The surface this nanobody covered on the death-on-curing protein from Paenibacillaceae was mostly helical, with a mix of polar and hydrophobic side chains, and ran onto a neighbouring strand and loops. All structures and outcomes here were predicted computationally, and none has been verified in the lab.

Target sequence: MKIIYLTRKQIVQLHDYALSQDGGLDGIKEPGYLDLIAEKPYTTLFNEEQYPGLFLKAAIYMEGLATAHAFNDANKRTALFVMLTFMSINGYSIDADADDLFEVTILVATNRWNRTQLARWIEEHARLS

Starting nanobody: EVQLVESGGGLVQPGGSLRLSCAASGFTISGYSMAWFRQAPGKEREFVAESLPPWLQLYGASVVGRFTMSRDDSKNTVYLQMNSLRAEDTAVYYCAANSKKNYGRPFRYWGQGTLVTVSS

This is the structural model for those sequences.
């Protein structure tokens, strides 16, 4: 099945959604990071995907948004929502409670987990919708 | 009691159009993620469309460009407009809902489904 990717515009819309949950300061702090993050999951070199697999691609979105501080506020919540949305549009729900989702987000944002550990966790908790 | 009730399914020829409705009761859709899924016989359930308030609509790869999801908050109803229908669109179509706090987790509320058959 062809993987559906999120655009820069959709990432910004998910940031708006994150702000509607908990508030915070609107706005983009580093616009160049958003372009990089949006493009990274489908990067190819010599006709070969550099980041193969749905779960690794989800982890790349979340890692990038959680650590790059592309927005003034809500970077961690946006990173989580972008990962969850990417999985959802590709047919998966993440079966984890709110405490687990919060903990994983913090582990990623503080660089305690790398993208491989995150991808493995996503795979373990993914369920076909 | 939360209920989702799909309607509008039926028999249609390839190339035709059909509009599905999902009427919600027991909650107000304006604060919910609303989605359409489908399941063909012998296949796994497939994501079709999702609407996040206030204006984000997302589509599965097999339907993008052909299907359009919309909301009518005054009727507490979501719609799926299906155009350029193909035989592979034959399935039971389900409406699903999650509140904001449950976003990304397995959908909590599901309708009974409505059958769409696309055949010549």
């Amino acid at each position: 099945m062809k993987i559906i990717y999120l655009t820069r515009k959709q990432i910004v819309q998910l940031h708006d959604y994150a702000l509607s949950q908990d508030g915070g300061l609107d706005g983009i702090k580093e616009p160049g990071y958003l372009d990089l993050i949006a493009e990274k999951p489908y990067t190819t070199l010599f006709n070969e995907e550099q980041y193969p697999g749905l779960f690794l691609k989800a982890a790349i979105y979340m890692e990038g948004l959680a650590t790059a501080h592309a927005f003034n506020d809500a970077n961690k919540r946006t990173a989580l929502f972008v990962m969850l949305t990417f999985m959802s549009i590709n047919g998966y729900s993440i079966d984890a409670d709110a405490d687990d989702l919060f903990e994983v987000t913090i582990l990623v944002a503080t660089n305690r987990w790398n993208r491989t550990q995150l991808a493995r966790w996503i795979e373990e908790h993914a369920r076909l919708s | 009691e939360v209920q989702l009730v799909e309607s509008g399914g039926g028999l249609v020829q390839p190339g035709g159009s059909l509009r599905l409705s999902c009427a919600a009761s027991g909650f107000t859709i304006s604060g919910y993620s609303m989605a359409w899924f489908r399941q063909a016989p012998g296949k796994e359930r497939e994501f079709v469309a999702e609407s996040l308030p206030p204006w984000l609509q997302l589509y599965g790869a097999s339907v993008v460009g052909r299907f359009t999801m919309s909301r009518d908050d005054s009727k507490n109803t979501v719609y799926l407009q299906m155009n350029s229908l193909r035989a592979e669109d034959t399935a039971v179509y389900y409406c699903a809902a999650n509140s904001k706090k449950n976003y990304g987790r397995p959908f909590r509320y599901w309708g009974q489904g409505t059958l769409v058959t696309v055949s010549s």

Numbering is sequential along each chain and follows no antibody scheme. Each variant was built on and compared with the parent, the best design up to that point.

## Variant 1: P53Y

P53Y in CDR2 decreased predicted affinity. Pro53 had only grazed the target's Tyr17, and with tyrosine there the nanobody could not be placed reliably. The ring may have been too bulky and rigid for the spot.

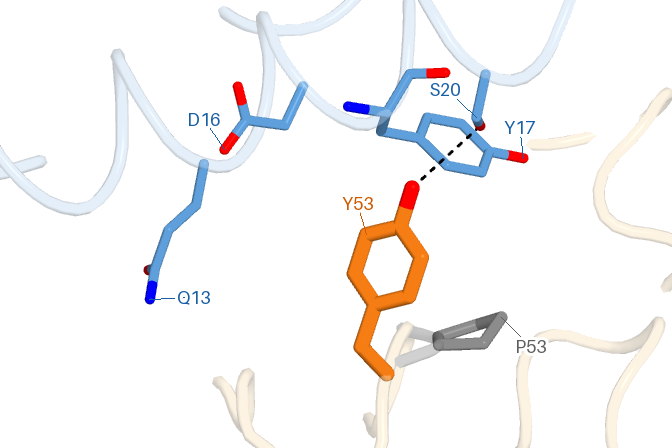
P53Y, with the old side chain in gray, the new one in orange, and target residues Gln13, Asp16, Tyr17 and Ser20 in blue. Only one of the repeated predictions is pictured each time, with dashes for its possible hydrogen bonds; the text goes by what most predictions agree on, which may be fewer bonds.

## Variant 2: Y103F

Predicted affinity fell with Y103F in CDR3. Tyr103 had rested against the target's Phe81, Leu84 and Thr85 and hydrogen-bonded to Thr85, whereas the variant had no dependable binding mode. Phenylalanine lacks only the hydroxyl, which suggests that the hydrogen bond mattered.

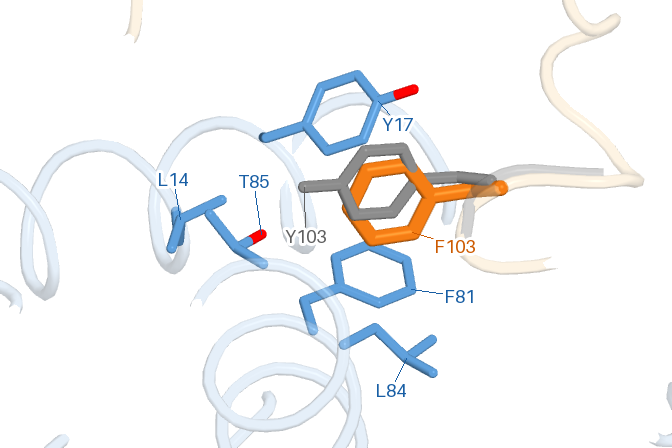
Y103F beside target residues Phe81, Leu84 and Thr85.

## Variant 3: P53M

P53M left predicted affinity about the same, and the parent was retained. Methionine reached the target's Tyr17 more fully than proline had. Elsewhere, binder Leu58 gained contact with target Thr85 while binder Lys100 lost target Gln21, so the effects may have cancelled.

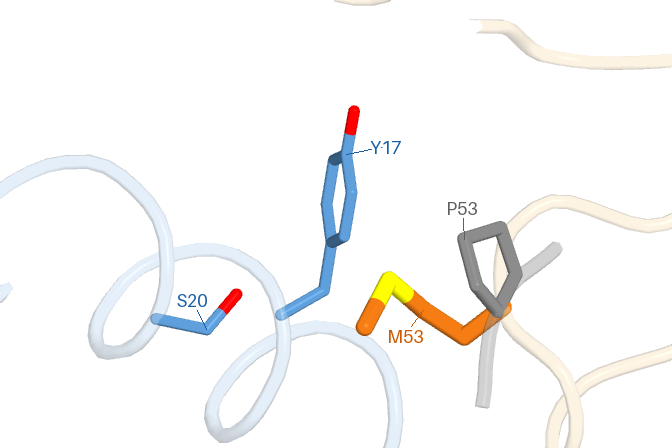
P53M near the target's Tyr17 and Ser20.

## Variant 4: L56H

With L56H in CDR2, predicted affinity decreased. Leucine had lain against the target's Gln13 and Leu14, and the histidine variant gave no trustworthy complex. A polar ring was probably a poor replacement for an aliphatic side chain on this helix.

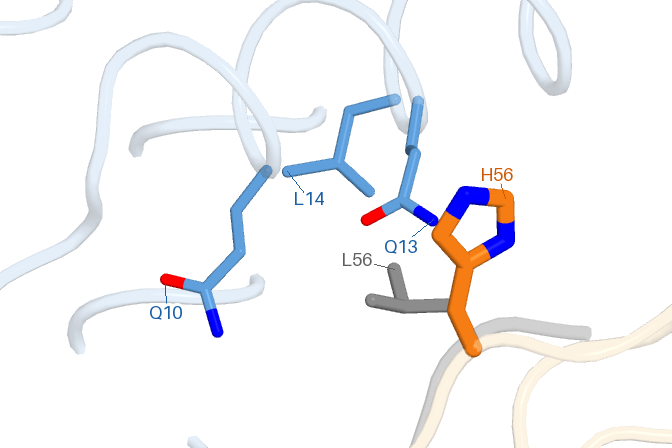
L56H overlaid on the parent's pose, with target residues Gln10, Gln13 and Leu14.

## Variant 5: L58V

The CDR2 substitution L58V lowered predicted affinity. Leu58 had spanned the target's Gln10 and Ile89, but the variant's placement was uncertain. Valine is also hydrophobic but a carbon shorter, so it plausibly lacked the reach.

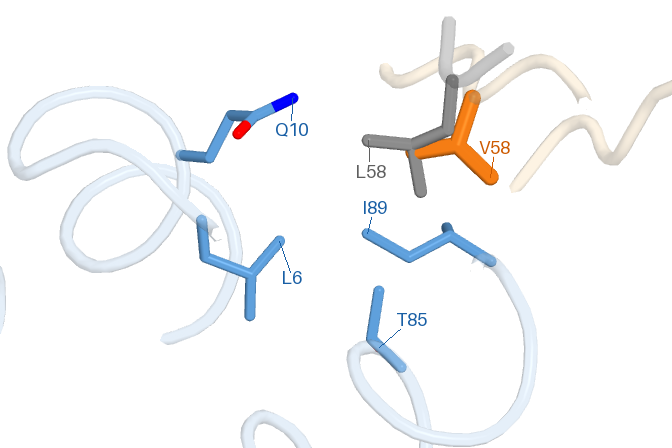
L58V among target residues Leu6, Gln10, Thr85 and Ile89.

## Variant 6: R105N

R105N in CDR3 brought a decrease in predicted affinity. Arginine had hydrogen-bonded to the backbone of target Ala96 and leaned on Asp97, and no reliable arrangement emerged without it. Short, neutral asparagine was probably a poorer match for this acidic loop.

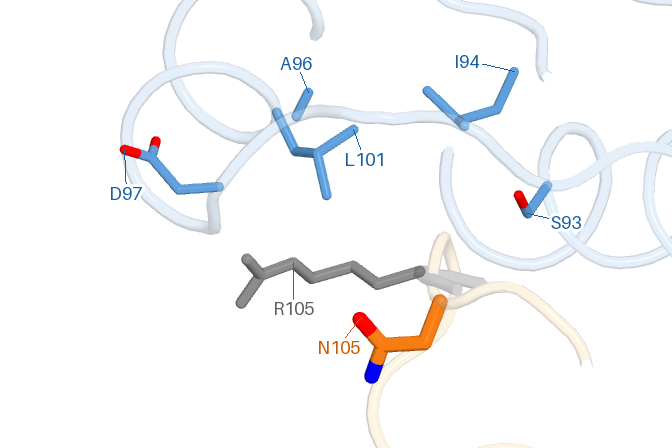
R105N with the target's Ser93, Ile94, Ala96 and Asp97.

## Variant 7: K100H

Predicted affinity increased greatly with K100H in CDR3, and this variant became the parent. Lysine had touched the target's Tyr17 and Gln21. Histidine kept those contacts, reached Phe81, and formed hydrogen bonds to Tyr17 and Asp22. Its flat ring carries nitrogens that can donate or accept hydrogen bonds, which likely suited a site both aromatic and polar.

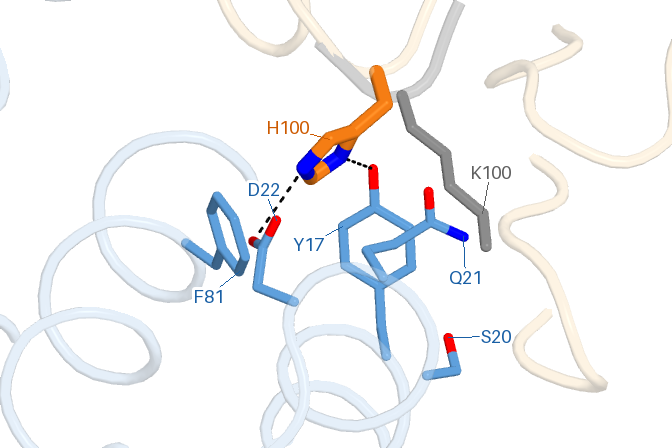
K100H beside target residues Tyr17, Gln21, Asp22 and Phe81.

## Variant 8: L58F

L58F produced a large increase in predicted affinity and was carried forward with K100H. In the parent, leucine had contacted the target's Gln10, Thr85 and Ile89. Phenylalanine held these and extended to Leu6 and Leu14. Better filling of this largely hydrophobic patch apparently outweighed the loss of the hydrogen bond between binder His100 and target Asp22. That reading also fits the decrease with the smaller valine.

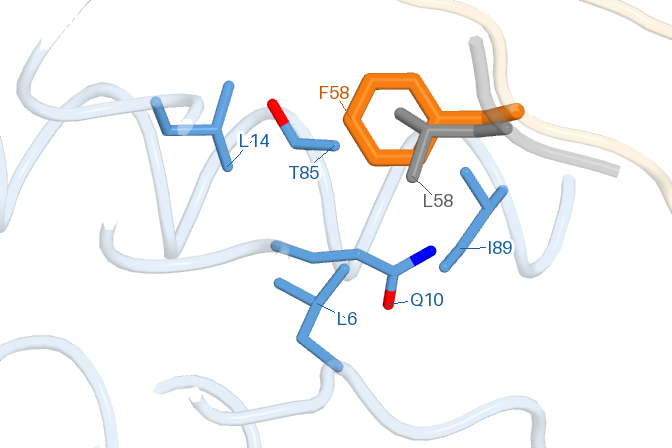
L58F among the target's Leu6, Gln10, Leu14, Thr85 and Ile89.

## Variant 9: W55E

Predicted affinity was essentially unchanged by W55E in CDR2, and the substitution was not kept. Tryptophan had sat against the target's Gln13 and Asp16, while glutamate made no persistent contact. The tryptophan's contacts therefore seem to have contributed little, despite its size.

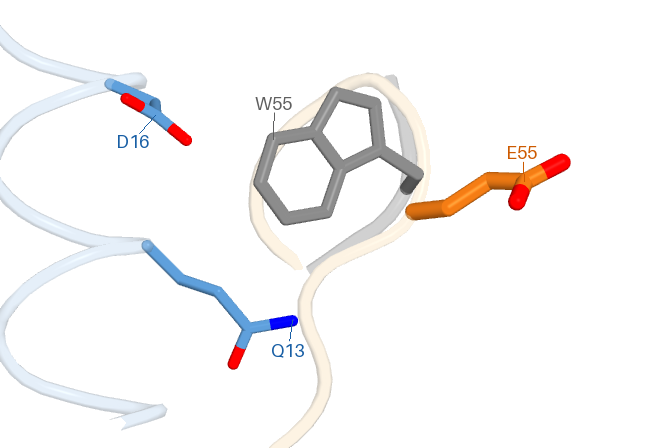
W55E next to target residues Gln13 and Asp16.

## Variant 10: R105F

R105F sharply decreased predicted affinity. The complex became uncertain without the arginine that had engaged target Ala96 and Asp97. Phenylalanine supplies bulk but no charge or side-chain hydrogen bond. Taken with the asparagine result, this pointed to a need for a long, positively charged donor.

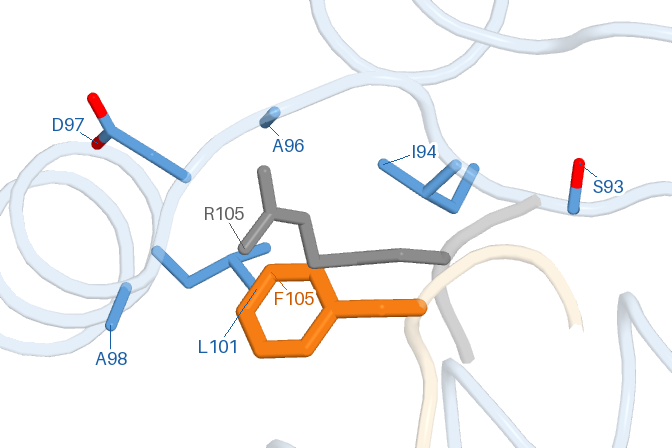
R105F near the target's Ala96, Asp97, Ala98 and Leu101.

## Variant 11: G104L

A large drop in predicted affinity followed G104L in CDR3. Gly104 had made a backbone-to-backbone hydrogen bond with Ile94 on the target's strand, and the variant could not be positioned with any certainty. Adding a side chain may have crowded the nearby helix or disfavoured the loop shape needed for that bond.

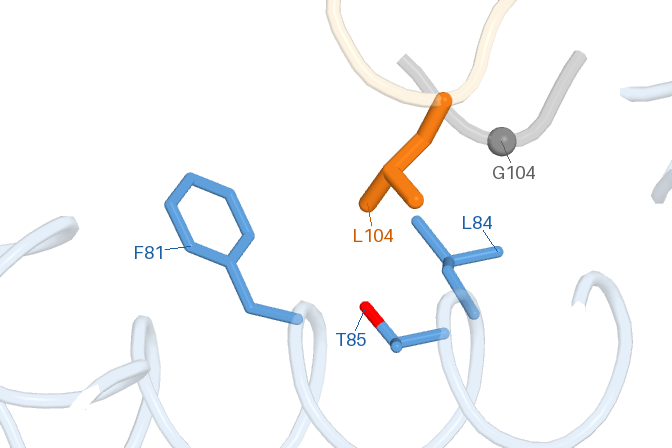
G104L with target residues Phe81, Leu84 and Thr85.

## Variant 12: P106I

P106I in CDR3 cut predicted affinity substantially. Isoleucine touched the target's Ser93 and Asp95 just as proline had, so the local contacts did not explain the result.

Farther away, binder His100 lost its hydrogen bond and packing with target Tyr17, and binder Ala61 lost target Ile4. The binder's Trp55 and Leu56 gained contact with Tyr17, and its Arg105 gained a hydrogen bond to target Thr85. Proline's rigid ring may have been holding CDR3 in a shape that positioned His100.

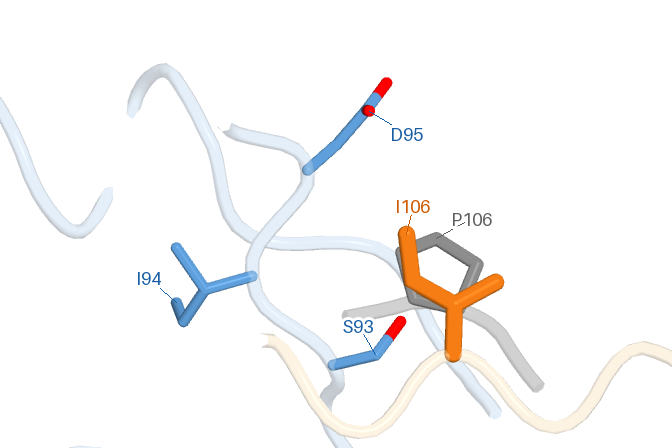
P106I alongside the target's Ser93, Ile94 and Asp95.

## Variant 13: P53M

On the parent carrying K100H and L58F, P53M increased predicted affinity and was kept. Proline by now sat against target Tyr17, as did the methionine replacing it, but the binder's Trp55 and Leu56 also came into contact with that tyrosine. The gain may have come from CDR2 closing around the ring. The same substitution had been neutral in the starting design, so its value depended on the background.

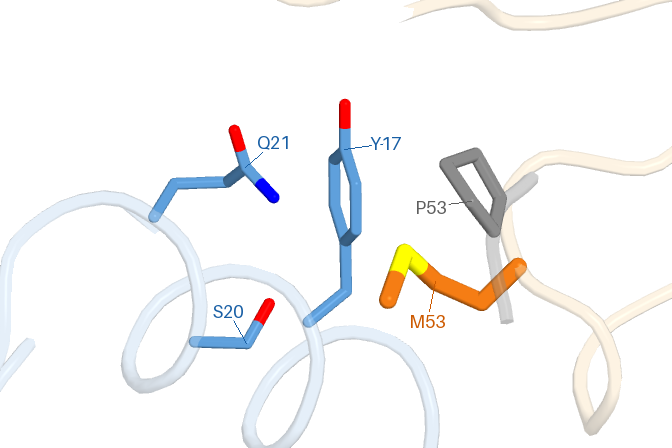
P53M beside target residues Tyr17, Ser20 and Gln21.

## Variant 14: Y103R

Y103R decreased predicted affinity. Arginine preserved both the hydrogen bond and the packing with target Thr85 but gave up Phe81 and Leu84. Since phenylalanine had also fallen short, the site seemed to favor tyrosine's combination of ring and hydroxyl.

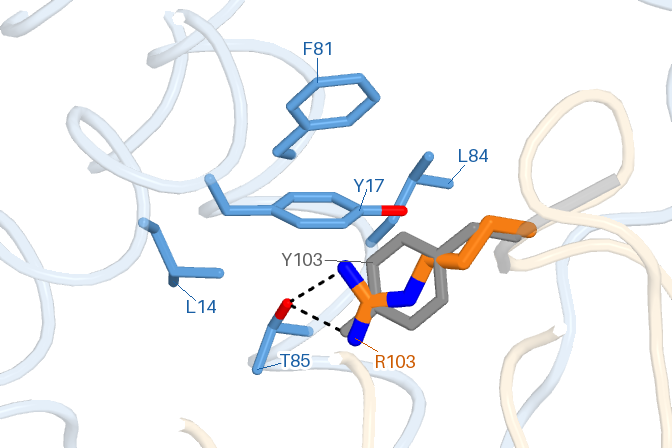
Y103R with the target's Phe81, Leu84 and Thr85.

## Variant 15: L56T

Predicted affinity decreased steeply with L56T. In this parent, leucine had nestled against the target's Gln13 and Tyr17, whereas threonine only brushed Gln13. It was probably too short and polar, which, together with the histidine result, suggested a preference for a nonpolar side chain of leucine's reach.

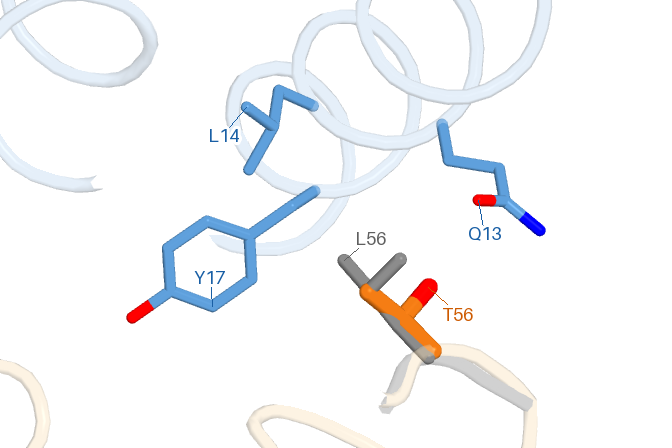
L56T near target residues Gln13, Leu14 and Tyr17.

## The final design and what the target favored

The best design was variant 13, combining P53M, L58F and K100H. Its predicted affinity was far above that of the starting nanobody, and its interface was modelled with confidence.

Final sequence: EVQLVESGGGLVQPGGSLRLSCAASGFTISGYSMAWFRQAPGKEREFVAESLMPWLQFYGASVVGRFTMSRDDSKNTVYLQMNSLRAEDTAVYYCAANSHKNYGRPFRYWGQGTLVTVSS

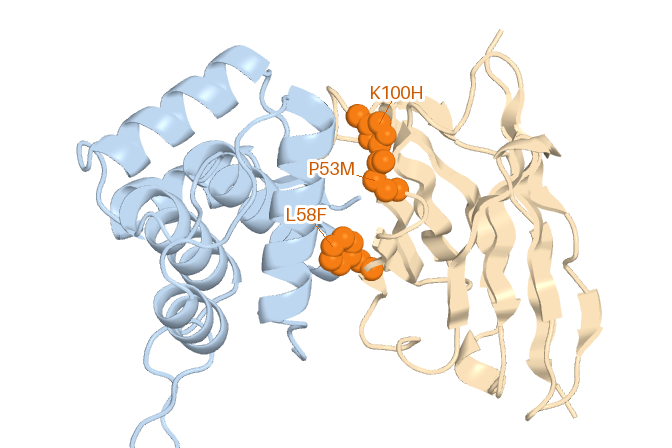
The whole final complex, with the target in pale blue, the binder in pale orange, and the side chains from P53M, L58F and K100H as orange spheres.

On the helical face, the predictions favored rings matched to their surroundings. Binder Phe58 covered the patch around target Leu6, Leu14 and Ile89. Binder His100 and Tyr103 each combined packing with hydrogen bonding, to target Tyr17 and Thr85 respectively. Nonpolar Leu56 and, once the other substitutions were present, flexible Met53 completed the binder's contact around Tyr17, while its position 55 tolerated glutamate when tested.

Along the target's strand and acidic loop, the predictions favored keeping the binder's Gly104 for backbone pairing, Arg105 as a long, charged side chain, and Pro106, probably for loop shape. The binder's Phe37, Phe47, Glu50 and Ala61 also made contacts but were never varied. The substitutions to avoid, by these predictions, were shorter or more polar side chains at 56, a smaller one at 58, tyrosine at 53, loss of the ring or hydroxyl at 103, and replacements at 104 through 106.